# Nanobody recognition of a helical site on a phage DNA packaging protein

## The helical site and its loop

An arginine in a short loop is the most distinctive residue of this site, because nearly everything around it is helix. The target is a phage DNA packaging protein from Leuconostoc, and the sequence shown may be only one of its domains. The binder is a nanobody. Every structure and outcome described here is computed; nothing has been measured in an assay, and whether any design really binds is unknown.

Target sequence: MNSDEILPLLKSSLRIAGDEDNEMLKLIIDASIDNVKSMVGTKDEFFEGNQSFKLAVLQQSTNNFLNRASSSDVDLFDTKYGMQSAVLHLKAQYQIWEANNAKTE

Starting binder sequence: QVKLQESGGGLVQPGGSLRLSCASSVPLSNFNILGWYRQAPGKQRELVAGILKSGYTRYADSVKGRFTISRDDAKNTVFLQMNSLTTEDTAVYYCNALVIRFGGSENYWGQGTQVTVSS

Numbering runs sequentially along each chain, so it does not follow antibody conventions. The loop arginine is target Arg68, next to Ala69 and Ser70. The helices offer nonpolar side chains (Leu27, Ala31, Met39, Met83), acids (Glu23, Asp30, Asp34) and polar residues such as Asn64.

In the starting model, binder Arg58 in CDR2 forms salt bridges with target Glu23 and Asp30. Binder Ile33 in CDR1 and Leu52 in CDR2 lie against Leu27, while Ile100 and Phe102 in CDR3 cover Ala31, Asn64, Met39 and Met83. This design is the first baseline; each later design is compared with the best so far.

## CDR3 and CDR2 against the helices

The first design carries G103A/N107D, both in CDR3. Gly103 makes only slight contact with the target, near Asn67 and Lys80, and the Asn107 side chain hydrogen-bonds to the backbone of Arg68. The modelled interface improves, and both mutations enter the baseline. Ala103 now rests against Lys80 and its backbone hydrogen-bonds to Asn67. Asp107 forms a salt bridge with Arg68, plus backbone hydrogen bonds to Ala69 and Ser70. The added negative charge opposite Arg68 probably helps, though the pair is not separated.

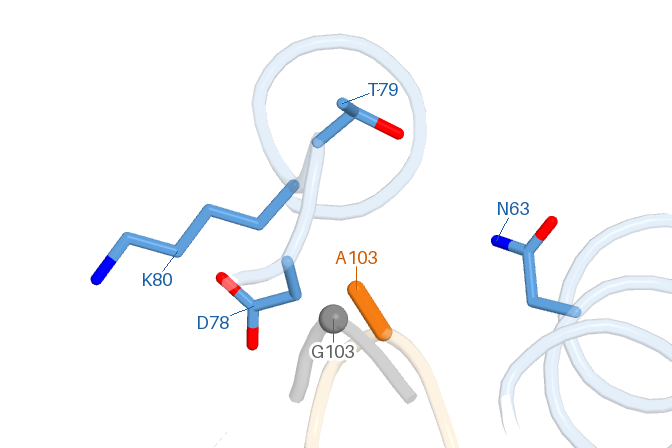
G103A beside target Asn63, Asp78, Thr79 and Lys80, with the old side chain in gray, the new one in orange and the target's residues in blue. These views use one predicted model apiece and draw its polar contacts as dashes; the discussion ignores those that don't recur across predictions.

L52R/I100V comes next. Leu52 lies against Leu27, Asp30 and Ala31 of the target; Ile100 covers Ala31, Asn35, Gln60 and Asn64. The modelled interface deteriorates, so the baseline stands. Arg52 gains salt bridges with Asp30 and Asp34 but leaves Leu27 and Ala31, and the smaller Val100 loses Asn64. The new charge pairs may not repay the lost nonpolar contact.

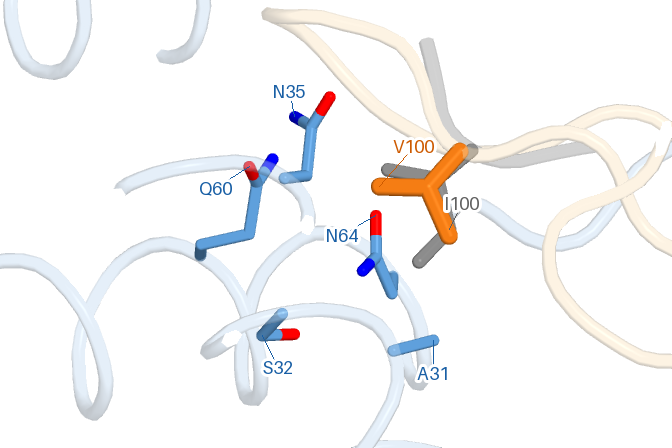
I100V, with target Ala31, Ser32, Asn35, Gln60 and Asn64.

In R58N/D107Q, two charged binder residues become neutral. Arg58 bridges Glu23 and Asp30, hydrogen-bonds to Ser3 and lies along Lys26 and Leu27, despite the like charge of Lys26. Asp107 holds Arg68 and the neighboring loop. The modelled interface deteriorates sharply, and the baseline is kept. The binder's placement becomes too uncertain for its new contacts to be read. Losing charges that match the target's is a plausible cause, but the two positions cannot be told apart.

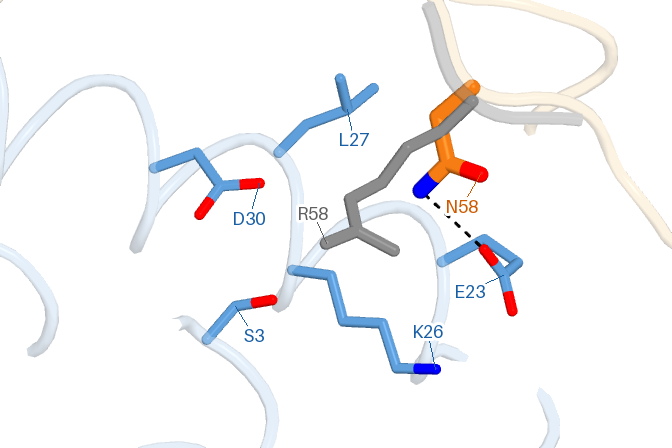
R58N, with target Ser3, Glu23, Lys26, Leu27 and Asp30.

The design I33M/L52I reshapes two nonpolar side chains. Ile33 touches Leu27, Ile28 and Ala31, and Leu52 touches Leu27, Asp30 and Ala31. The modelled interface neither improves nor deteriorates appreciably, and the baseline is unchanged. Met33 keeps only Leu27, while Ile52 trades Leu27 for Asp34 and keeps Asp30 and Ala31. Small new contacts appear elsewhere, including a backbone hydrogen bond from binder Ser54 to Asp34. Keeping both side chains nonpolar may explain the tolerance.

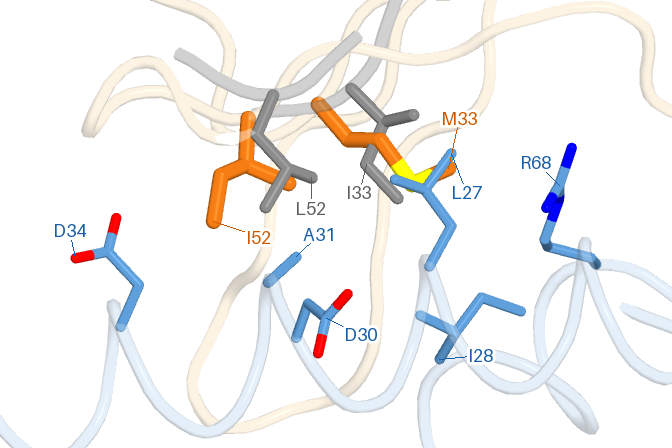
L52I and I33M, with target Leu27, Ile28, Asp30, Ala31, Asp34 and Arg68.

## The flanks and tip of CDR3

R101Y/E106V alters two CDR3 residues with little to do: Arg101 grazes Gln60 and Leu76, and Glu106 grazes Ala69 and Val74. The modelled interface stays about level, and the mutations are not carried forward. Tyr101 is equally marginal, now near Asn64 and Phe77. Val106 settles on Ser71 and Val74, but unchanged Phe102 loses Met39 and Val87 while gaining Gly82. These gains and losses may roughly cancel.

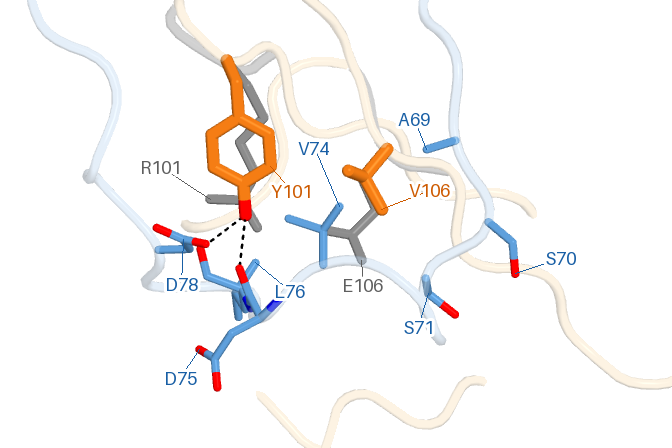
R101Y and E106V, with target Ala69, Ser70, Ser71, Val74, Asp75, Leu76 and Asp78.

Trimming is the theme of S54G/L98V, one mutation in CDR2 and one in CDR3. Ser54 has slight contact with Asp34, and Leu98 has slight contact with Arg68. Again the modelled interface is essentially unchanged, and so is the baseline. Gly54 has no steady contact, while Val98 lightly meets Asn64 and Arg68. Neither original side chain contributes much contact to lose, which fits the result.

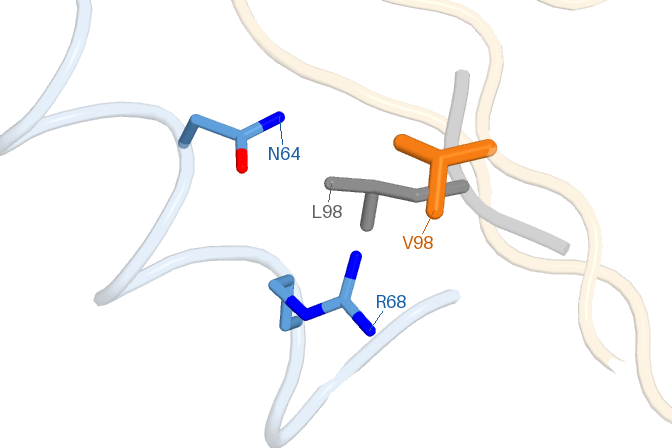
L98V, with target Asn64 and Arg68.

L98F/A103G enlarges one CDR3 side chain and shrinks another. Leu98 only brushes Arg68; Ala103 rests on Lys80 and has its backbone hydrogen bond to Asn67. The modelled interface shows no clear change, and the baseline remains. Phe98 lies firmly against Asn64 and Arg68, whereas Gly103 loses the hydrogen bond and retains only light contacts. The larger aromatic surface may offset what is lost at 103.

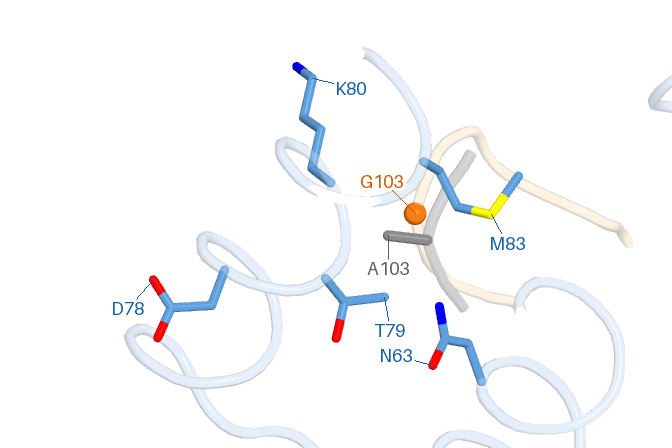
A103G, with target Asn63, Asp78, Thr79, Lys80 and Met83.

## CDR2 beside Leu27 and Asp30

L52Y/Y59K changes two CDR2 residues. Leu52 covers Leu27, Asp30 and Ala31, and Tyr59 just reaches Glu23. The modelled interface deteriorates sharply, leaving the baseline in place. No dependable arrangement emerges from the model, so no replacement contacts can be described. Tyrosine's greater bulk may be hard to fit at 52, although Y59K could also be responsible.

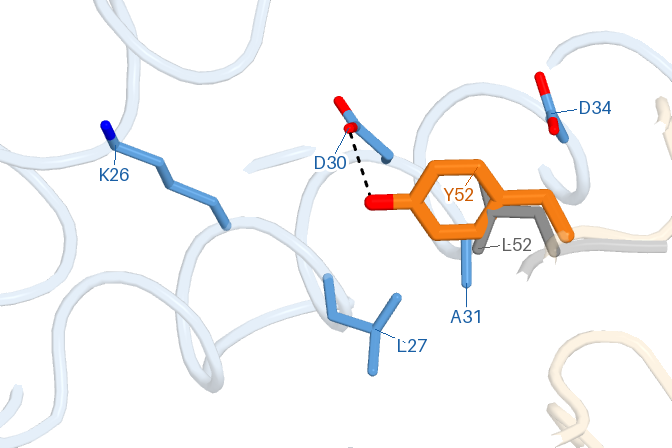
L52Y, with target Lys26, Leu27, Asp30, Ala31 and Asp34.

With G50N/R58P, a small CDR2 residue gains a side chain and the CDR2 arginine is replaced by proline. Gly50 lightly touches Leu27; Arg58 has the salt bridges to Glu23 and Asp30. This modelled interface also deteriorates sharply, and the mutations are dropped. Its contacts are unresolved. Proline cannot supply arginine's positive charge, a likely handicap, but the added bulk at 50 is not ruled out.

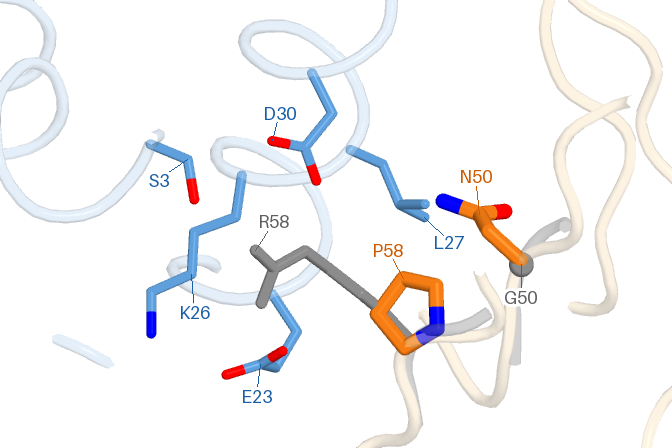
R58P and G50N, the variant laid onto the earlier design's pose, with target Ser3, Glu23, Lys26, Leu27 and Asp30.

L52Y returns in L52Y/F102E. Leu52 has the same contacts as before, while Phe102 in CDR3 covers Met39, Met83, Gln84 and Val87 and makes a backbone hydrogen bond to Gln60. The modelled interface deteriorates sharply, with the baseline retained. The computed placement is again unreliable. A negative charge is probably unwelcome among the nonpolar residues facing 102, but L52Y accompanies it.

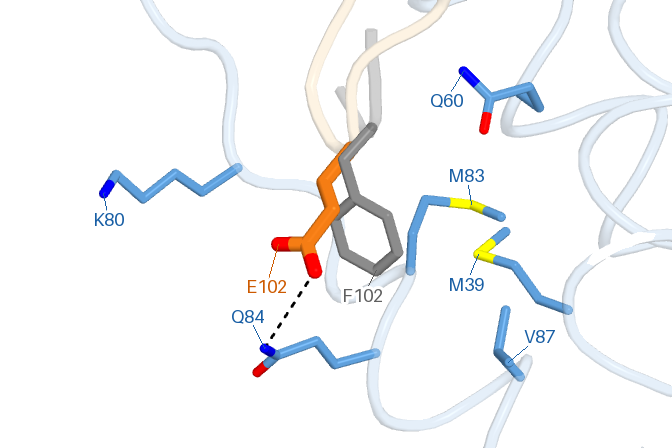
F102E, with target Met39, Gln60, Lys80, Met83, Gln84 and Val87.

Two aromatic replacements in CDR3 make up F102W/D107F. Phe102 faces the patch just described, and Asp107 forms the salt bridge with Arg68. The modelled interface deteriorates, less severely than in the preceding design, and the baseline holds. Trp102 keeps the patch and adds Lys80. Phe107 rests on Arg68 and keeps the backbone hydrogen bond to Ala69, but not the salt bridge or the bond to Ser70. Loss of the negative charge is a reasonable suspect.

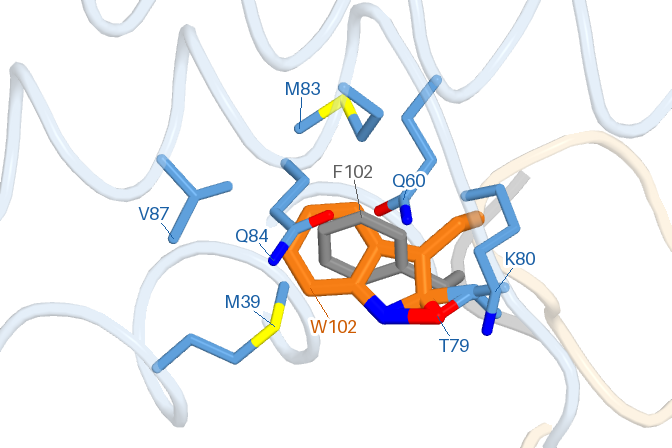
F102W, with target Met39, Gln60, Thr79, Lys80, Met83, Gln84 and Val87.

G50L/S54Y adds size at two CDR2 positions. Gly50 makes light contact with Leu27, and Ser54 with Asp34. The modelled interface deteriorates sharply, and neither mutation is kept. The model cannot settle how this variant sits. Added bulk is the probable problem, since S54G, paired with L98V, is tolerated, but the contacts do not show which side chain matters.

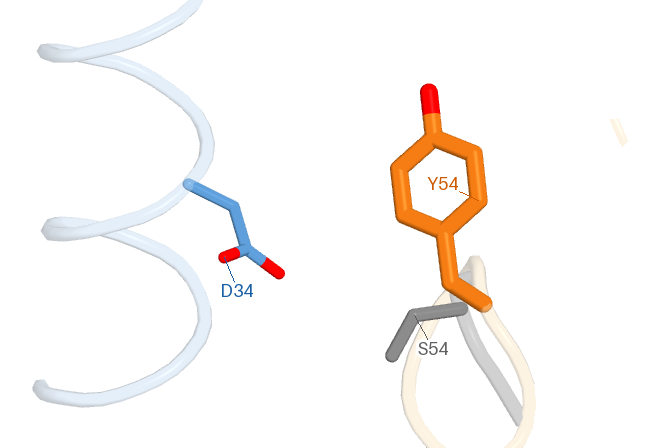
S54Y, the variant laid onto the earlier design's pose, with target Asp34.

## CDR3 around Asn64 and the methionines

L98F/F102L effectively moves an aromatic ring from one CDR3 position to another. Leu98 grazes Arg68, and Phe102 covers Met39, Met83, Gln84 and Val87. The modelled interface improves, and both mutations join the baseline. Phe98 now lies against Ile28, Asn64 and Arg68. Leu102 loses Val87 but adds Lys80, and the backbone hydrogen bond to Gln60 passes from residue 102 to Arg101. Broader nonpolar contact at 98 may help, though the shares of the two mutations are unknown.

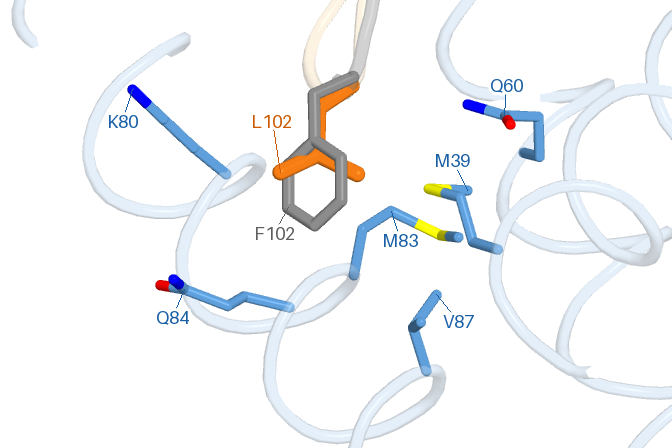
F102L, with target Met39, Gln60, Lys80, Met83, Gln84 and Val87.

Y56A/I100N pairs a CDR2 mutation with one in CDR3. Tyr56 slightly touches Asp30, and Ile100 lies against Ala31, Asn35, Gln60 and Asn64. The modelled interface improves, and the baseline takes up both. Ala56 has no steady contact. Asn100 keeps Ala31 and Asn35 and hydrogen-bonds to Asn64, which also receives backbone hydrogen bonds from Arg101 and Gly104. A polar side chain probably suits polar Asn64, but Y56A is not tested separately.

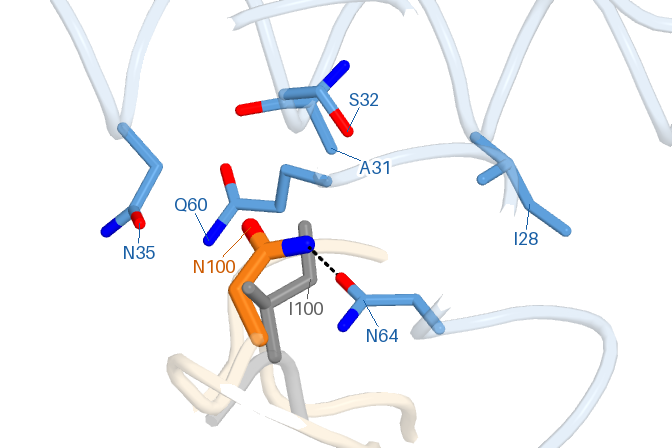
I100N, with target Ile28, Ala31, Ser32, Asn35, Gln60 and Asn64.

G50L/F98Y adds bulk in CDR2 and a hydroxyl in CDR3. Gly50 still just meets Leu27, and Phe98 covers Ile28, Asn64 and Arg68. The modelled interface deteriorates sharply, and the baseline is untouched. No contacts can be assigned with confidence. Leucine's bulk at 50 may be to blame, but the effect of F98Y remains unresolved.

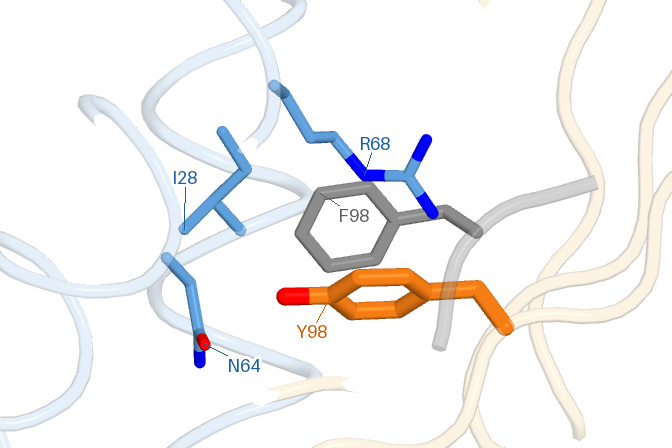
F98Y, with target Ile28, Asn64 and Arg68.

R58S/L102F shortens the CDR2 arginine and restores phenylalanine at 102. Arg58 retains its salt bridges to Glu23 and Asp30; Leu102 lies on Met39, Lys80, Met83 and Gln84. The modelled interface deteriorates sharply, so the baseline carries on. The resulting placement is too doubtful to interpret. Serine lacks the positive charge that suits the two acids, a likely but not isolated cause.

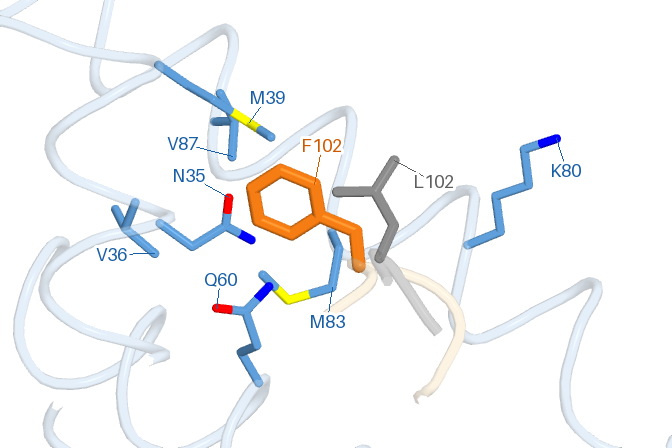
L102F, with target Asn35, Val36, Met39, Gln60, Lys80, Met83 and Val87.

I33V/R58H trims CDR1 and replaces the same arginine. Ile33 covers Leu27, Ile28 and Ala31, while Arg58 has its usual salt bridges. The modelled interface deteriorates sharply, and the baseline stays. Val33 keeps only Leu27. His58 still hydrogen-bonds to Glu23 and Asp30 and rests on Lys26 and Leu27, but loses Ser3 and the salt bridges. In CDR3, Asn100 and Ser105 gain hydrogen bonds to Ala31 and Asn67, while several to Asn64 vanish. Histidine's weaker positive charge may matter, though I33V is also present.

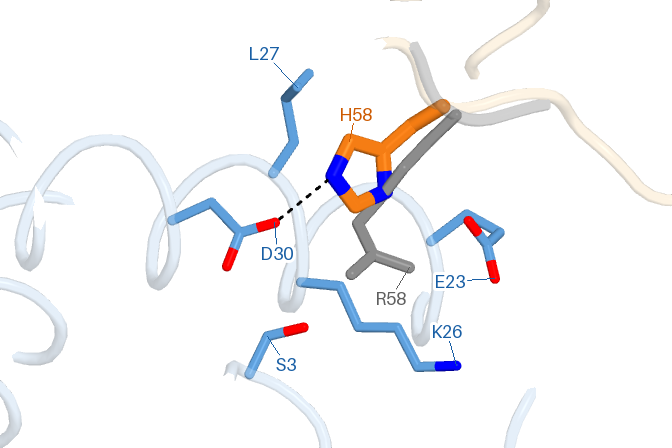
R58H, with target Ser3, Glu23, Lys26, Leu27 and Asp30.

The best design is therefore the baseline carrying G103A/N107D, L98F/F102L and Y56A/I100N. Its modelled interface improves greatly on the start, with moderate confidence in the prediction.

Best binder sequence: QVKLQESGGGLVQPGGSLRLSCASSVPLSNFNILGWYRQAPGKQRELVAGILKSGATRYADSVKGRFTISRDDAKNTVFLQMNSLTTEDTAVYYCNAFVNRLAGSEDYWGQGTQVTVSS

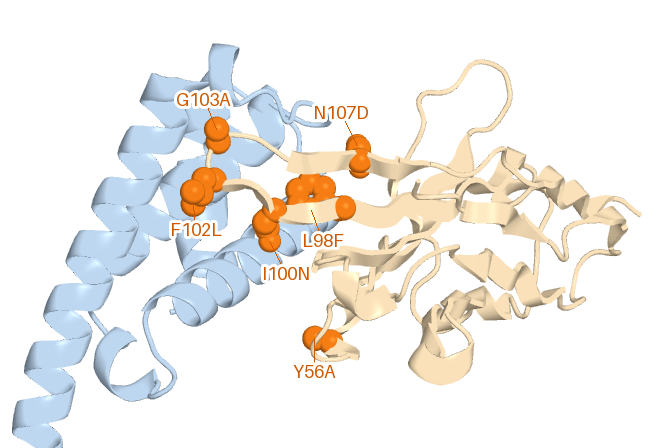
The whole final complex, with the target in pale blue, the binder in pale orange and the side chains that differ from the start as orange spheres.

## What this target wants from a binder

The predictions favor a long, positively charged side chain at binder 58, facing Glu23 and Asp30. Asparagine, proline, serine and histidine all accompany sharp deterioration, though never as lone mutations. At 107, they favor a negative charge facing Arg68; neutral replacements fare worse, again in pairs.

Between these charges, the favored surface is mostly nonpolar. Leucine or isoleucine is tolerated at 52, whereas arginine and tyrosine appear in poorer designs. Isoleucine at 33 covers the helix well, and methionine is tolerated. At 102, a nonpolar side chain suits the methionine patch, and leucine works alongside phenylalanine at 98. Asparagine at 100 can meet Asn64 while still covering Ala31.

The predictions advise against filling position 50: every design that replaces its glycine deteriorates sharply, though always with a second mutation. They also give little reason to enlarge 54, while alanine is acceptable at 56. At 103, alanine and glycine both appear workable. Overall, the computed preference is for matched charges at 58 and 107, with compact nonpolar and selected polar contacts between them.